# Binder variants against an Amycolatopsis 3'-5' exonuclease

The target is a 3'-5' exonuclease from Amycolatopsis, possibly a single domain of it.

Target sequence: MEADLLNVVDVEATCWEKQPPPGQASEIIEIGLTVVDLRAGERVAKHRILVRPARSEVSPFCTELTGLTQSEVDGGLSFQEACRTLAVRHRTAELPWASWGDYDRNQFARQCRHTGTEYPFTGQHTNAKVAFTAACGLRRRPGMAQALAVAGLPLEGRHHRGDDDAWNIAALVLEIAKRGAWPRG

Starting minibinder: MDKYTRELYEKAKKILLDRKKNPIPQTKEEEETFELFYRAYKKGGLNNADFLLYILKKLSKIFPIDI

Backbone model:
């Protein structure tokens, strides 16, 4: 029987305290990916991919928020290389995936369109924030930290690291699955 | 600014202004994150649609937001 794998994704992107400079827009600079084995009920891999922005720079504000520096992201993969890595090494075009909210899916779609990059994910995407809200009978969709508290789970690692955020979101996915509420496709 | 972007902006603005009026105990990291977004609000950064959506994602880690 094949493993029941799910890719849980969280991204960081270039951003500004004021208007972006002319010709610049938000670009992904960090991809956090945690692989969940839904059958075994555990998180089985944790990955971090740094991505070099092509048309924007890491502002001082972006560094304050994310902890990522221009020097770090300059050593990363191009966006096209990062998407190829996702598809080839992490089977993102074959496996279902999830994120906390819709931003990550929408940012990938926007950036793939603007750069002419082949979209690396299947259309089988779950908004884990929505699924958690329903599974726990909540009136409002919680933020990640609030959801962890509701579930009685610790916040692991550092805030604003994409890989740590994906890891914590994956713990929430497993909680939804334990309650028999994770959508199966 | 289109209608959808303005609605998101007003939601973010309300969150930031309400927090400023009614300070609560928070971790140092949470307070630092709030101050960064409040500073961006004051400097007009939140009127860019791409950044606004990204900021609302980041705020959702502290506050309940339907994004």

All structures and outcomes here are computed, and no binding has been measured.

## 1. Position 37, leucine

The first variant has leucine in place of Phe37, a helix 2 residue that packs against the target's Phe61 and Leu65. The modelled interface deteriorates, and the starting design remains the incumbent. Leu37 finds no lasting contact, the binder shifts, and its Leu36 leaves the target's Phe61 and Glu64. The larger ring probably helps seat this helix.

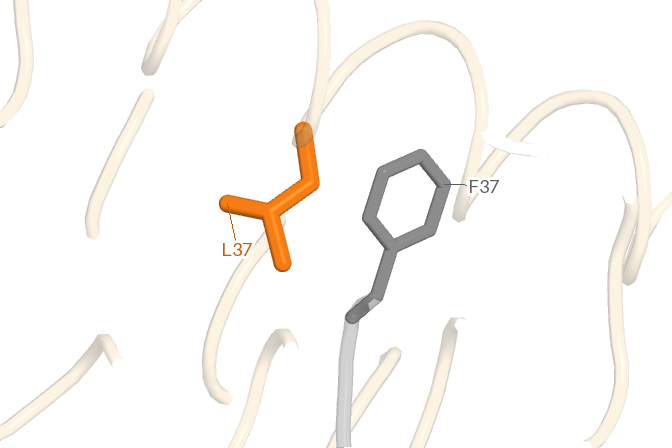
Leucine (orange) in place of Phe37 (gray), old binder overlaid on the new pose, with no target residue (blue in these close-ups) near enough to draw. Each close-up shows one of several predicted models, with close polar atoms joined by dashes; the text follows the consensus of the predictions, so the two can differ.

## 2. Position 67, glutamine

Glutamine goes in place of the terminal Ile67, whose backbone hydrogen-bonds to the target's Lys129. Predicted binding is essentially unchanged, so isoleucine stays. In a shifted pose, Gln67 touches the target's Thr133 and bonds to the backbone of Leu138 and Arg139. Losses along helix 2 may offset this.

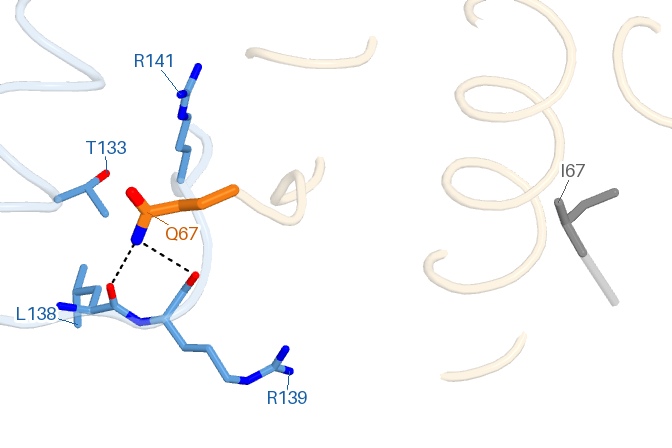
Glutamine in place of Ile67, old binder overlaid on the new pose, with target Thr133, Leu138, Arg139 and Arg141.

## 3. Position 66, alanine

Next is alanine in place of Asp66, a tail residue that grazes the target's Arg141. The variant ties in silico and is set aside. The binder moves and Ala66 just brushes the target's Arg140, suggesting that the carboxylate contributes little.

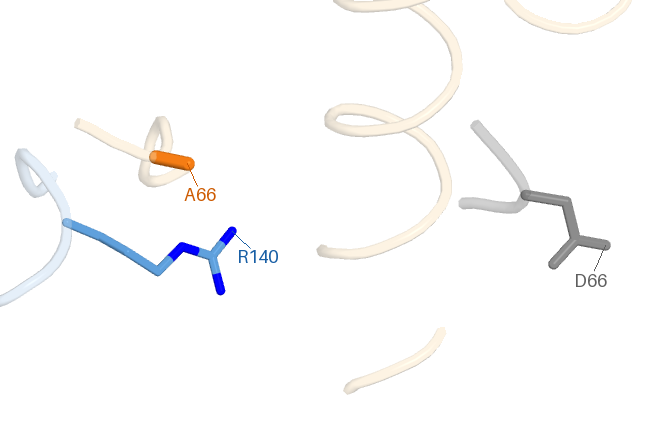
Alanine in place of Asp66, old binder overlaid on the new pose, with target Arg140.

## 4. Position 37, valine

This variant puts valine in place of Phe37, the ring resting on the target's Phe61 and Leu65. The predicted loss is large, and the incumbent stands. No reliable pose emerges, so new contacts cannot be assigned. Valine is shorter than leucine and less suited to helices, and either could matter.

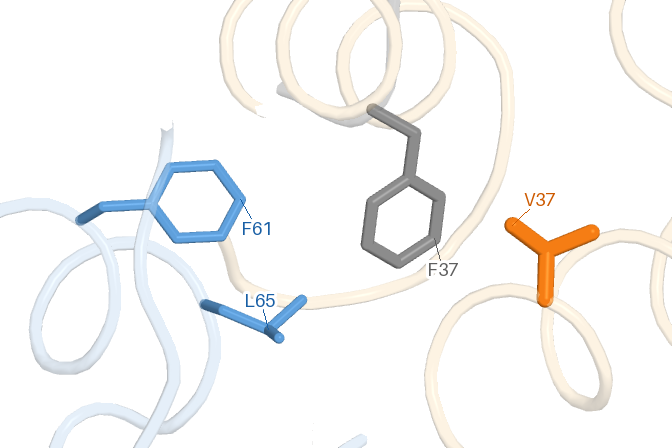
Valine in place of Phe37, overlaid on the earlier pose, with target Phe61 and Leu65.

## 5. Position 54, histidine

Histidine is tried in place of Tyr54 in helix 3. The tyrosine hydrogen-bonds to the target's Glu12 and Ala13 backbone, packing against both as well as Cys15, Leu65 and Tyr103. The variant is predicted to bind more weakly and is dropped. His54 retains packing with Ala13, Cys15 and Tyr103 but neither hydrogen bond, probably because it lacks tyrosine's reach.

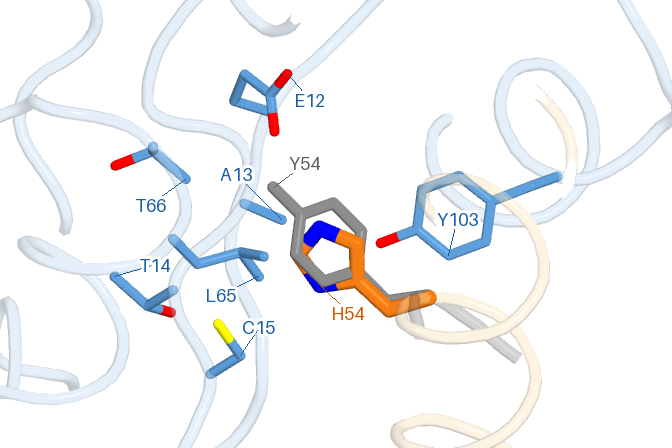
Histidine in place of Tyr54, with target residues including Glu12, Ala13, Cys15 and Tyr103.

## 6. Position 30, aspartate

Aspartate goes in place of Glu30, a helix 2 residue with no persistent target contact. The modelled interface improves greatly, and this variant becomes the incumbent. Asp30 hydrogen-bonds to the target's His159 and His160, and the binder's Thr33 and Ile62 now pack on His160. The shorter side chain seems to position its carboxylate well for the histidines, outweighing losses such as the salt bridge from binder Asp50 to target Arg110.

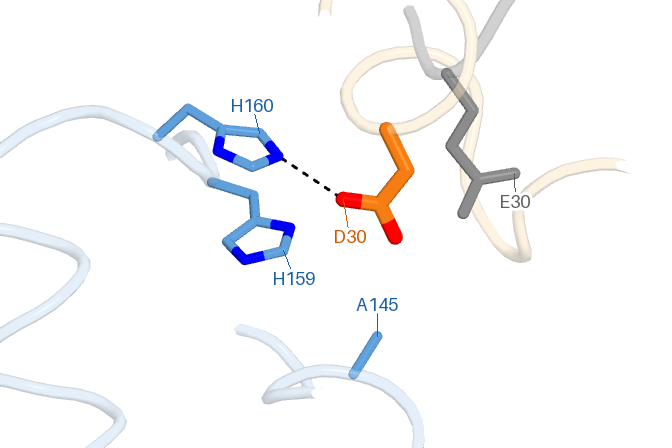
Aspartate in place of Glu30, with target Ala145, His159 and His160.

## 7. Position 51, asparagine

The change is asparagine in place of Phe51, which packs from helix 3 against the target's Cys15, Trp16 and Phe61. The result is a predicted gain, carried forward alongside Asp30. Asn51 still touches Cys15 and Trp16 and adds a hydrogen bond to the Trp16 backbone, which likely favors an amide here. The binder's Ile55 now meets the target's Phe61, while its Phe37 loses contact.

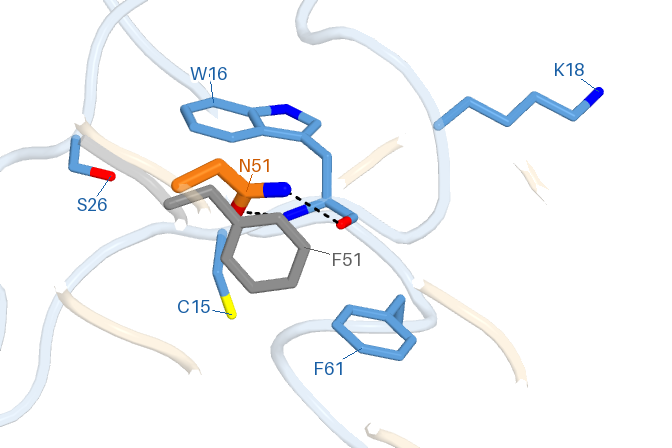
Asparagine in place of Phe51, with target residues including Cys15, Trp16 and Phe61.

## 8. Position 33, valine

Valine comes in place of Thr33 in helix 2, which in the incumbent both packs on and hydrogen-bonds to the target's His160. The modelled interface holds level, and threonine is retained. Val33 packs against the target's Leu65 and His160, perhaps making up for the missing hydroxyl.

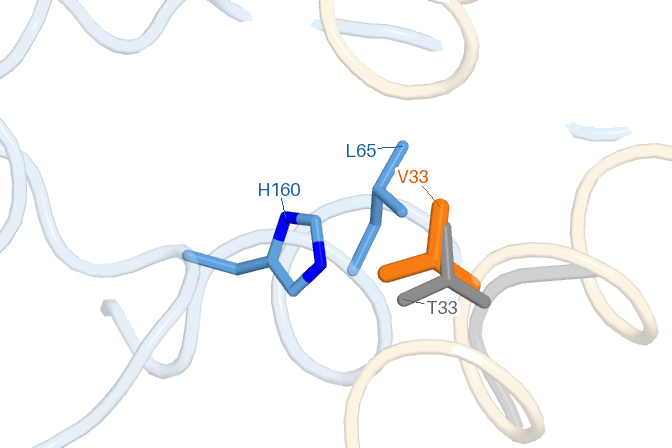
Valine in place of Thr33, with target Leu65 and His160.

## 9. Position 37, leucine in a new background

Leucine in place of Phe37 returns, now with Asp30 and Asn51 present and the ring no longer in steady contact with the target. The variant outperforms the incumbent in silico and replaces it. Leu37 packs on the target's Leu65, and the binder's Ile65 gains a backbone hydrogen bond to the target's Arg141. The earlier changes apparently leave a space that suits leucine, though their separate roles are unresolved.

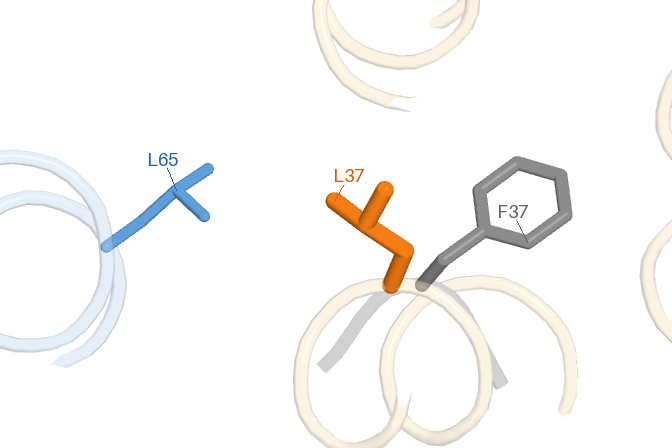
Leucine in place of Phe37, with target Leu65.

## 10. Position 45, arginine

Arginine goes in place of Gly45, a loop residue that makes a backbone-to-backbone hydrogen bond with the target's Glu17. The variant is predicted to bind far worse and is discarded. Arg45 holds no steady contact, the pose shifts, and the binder's Thr33 and Leu36 lose packing. So long a side chain probably cannot fit this close approach.

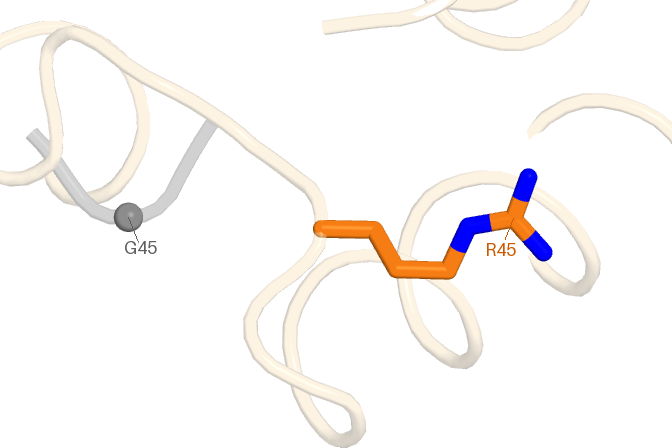
Arginine in place of Gly45, old binder overlaid on the new pose, with no target residue near enough to draw.

## 11. Position 66, glutamine

This variant has glutamine in place of Asp66, which now skims the target's Arg140 and Arg141. There is no clear predicted change, so the incumbent stays. Gln66 packs on Arg141, but the binder's Ile65 loses its backbone bond there, possibly an even trade.

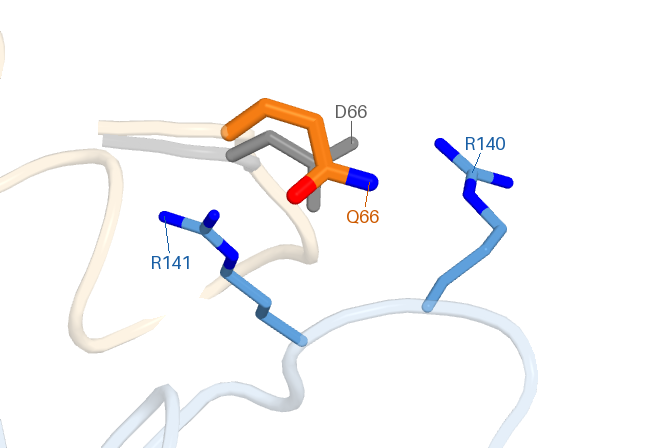
Glutamine in place of Asp66, with target Arg140 and Arg141.

## 12. Position 50, asparagine

Asparagine is tried in place of Asp50, which rests on the target's Ser26 from helix 3. Predicted binding stays about the same, and aspartate remains. Asn50 touches the target's Ala25 and Ser26. With the Arg110 salt bridge already gone, the charge appears dispensable.

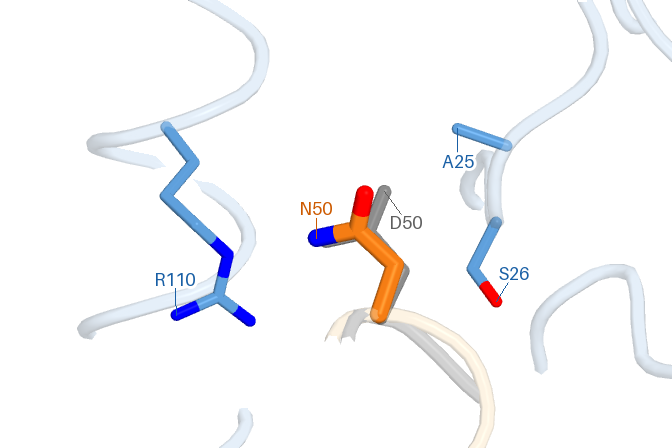
Asparagine in place of Asp50, with target Ala25, Ser26 and Arg110.

## 13. Position 53, lysine

Next comes lysine in place of Leu53, a helix 3 residue lying against the target's Tyr103. The variant matches the incumbent in silico and is not adopted. Lys53 preserves that packing, presumably through its aliphatic stem, and its like charge near the target's Arg110 carries no evident net cost.

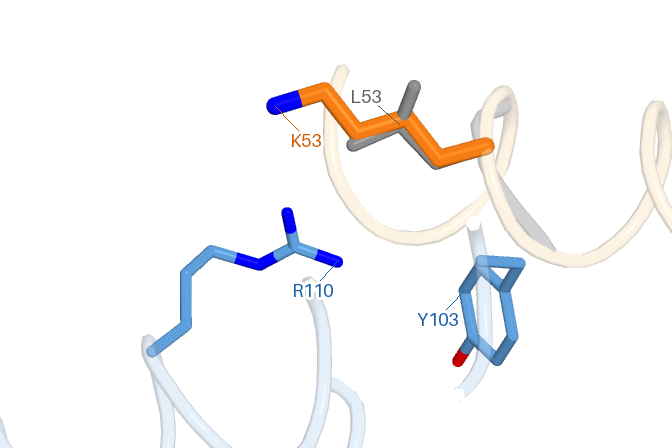
Lysine in place of Leu53, with target Tyr103 and Arg110.

## 14. Position 66, glutamate

Glutamate goes in place of Asp66, still only lightly touching the target's Arg140 and Arg141. The modelled outcome is neutral, leaving the incumbent in place. Glu66 packs on Arg141, forms a salt bridge with it and hydrogen-bonds to its backbone. The contacts do not explain why this brings no gain.

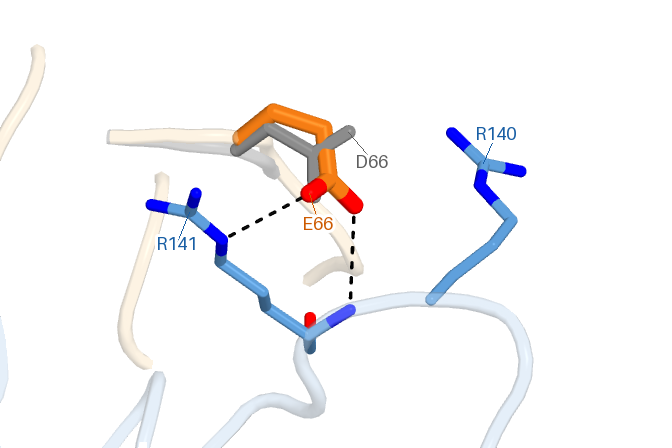
Glutamate in place of Asp66, with target Arg140 and Arg141.

## 15. Position 45, serine

The change is serine in place of Gly45, the backbone partner of the target's Glu17. The variant is predicted to bind about as well, and glycine is kept. Ser45 preserves that bond, packs on Glu17 and bonds to the target's Trp16 backbone, while the binder's Ile55 leaves the target's Phe61. There seems to be room for a small side chain.

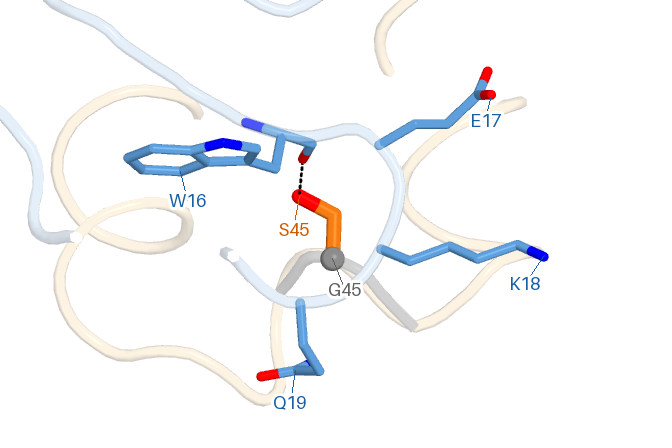
Serine in place of Gly45, with target Trp16, Glu17, Lys18 and Gln19.

## 16. Position 47, glutamine

Glutamine stands in place of Asn47, a loop residue at the fringe of the target's Gln19. Neither gain nor loss is predicted, and the incumbent stays. Gln47 makes equally faint contact, so the extra length seems to reach nothing useful.

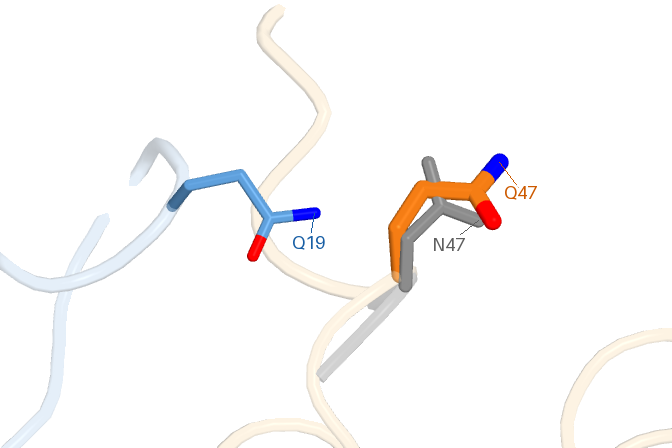
Glutamine in place of Asn47, with target Gln19.

## The final design and what the target favors

The best design, from variant 9, carries Asp30, Leu37 and Asn51. Its interface is modelled with confidence, and it is predicted to bind much more tightly than the start.

Final minibinder: MDKYTRELYEKAKKILLDRKKNPIPQTKEDEETFELLYRAYKKGGLNNADNLLYILKKLSKIFPIDI

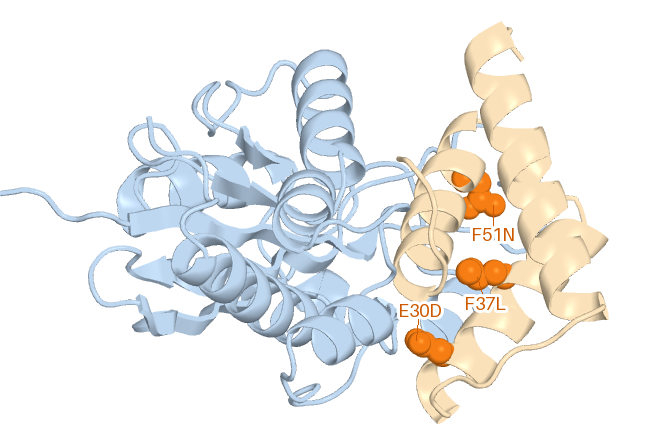
The final complex, target pale blue and binder pale orange, with side chains that differ from the start as orange spheres.

The predictions favor a short carboxylate at binder position 30 for the target's His159 and His160, an amide at 51 for its Trp16 backbone, and tyrosine at 54 to reach its Glu12. Position 37 suits a sizeable hydrophobic residue beside the target's Leu65: phenylalanine at first, leucine once Asp30 and Asn51 are present.

The modelled interface also rests on salt bridges that no variant tests directly. The binder's Lys57, Lys58 and Lys61 engage the target's acidic cluster of Asp10, Glu12, Asp104 and Asp165, and the binder's Arg39 pairs with the target's Glu17 and Glu64.

Binder positions 33, 47, 50, 53, 66 and 67 tolerate the changes tried, and added contacts there bring no predicted gain. The predictions argue against valine at 37, histidine at 54, and a bulky residue such as arginine at 45, where glycine or serine preserves the backbone bond to the target's Glu17.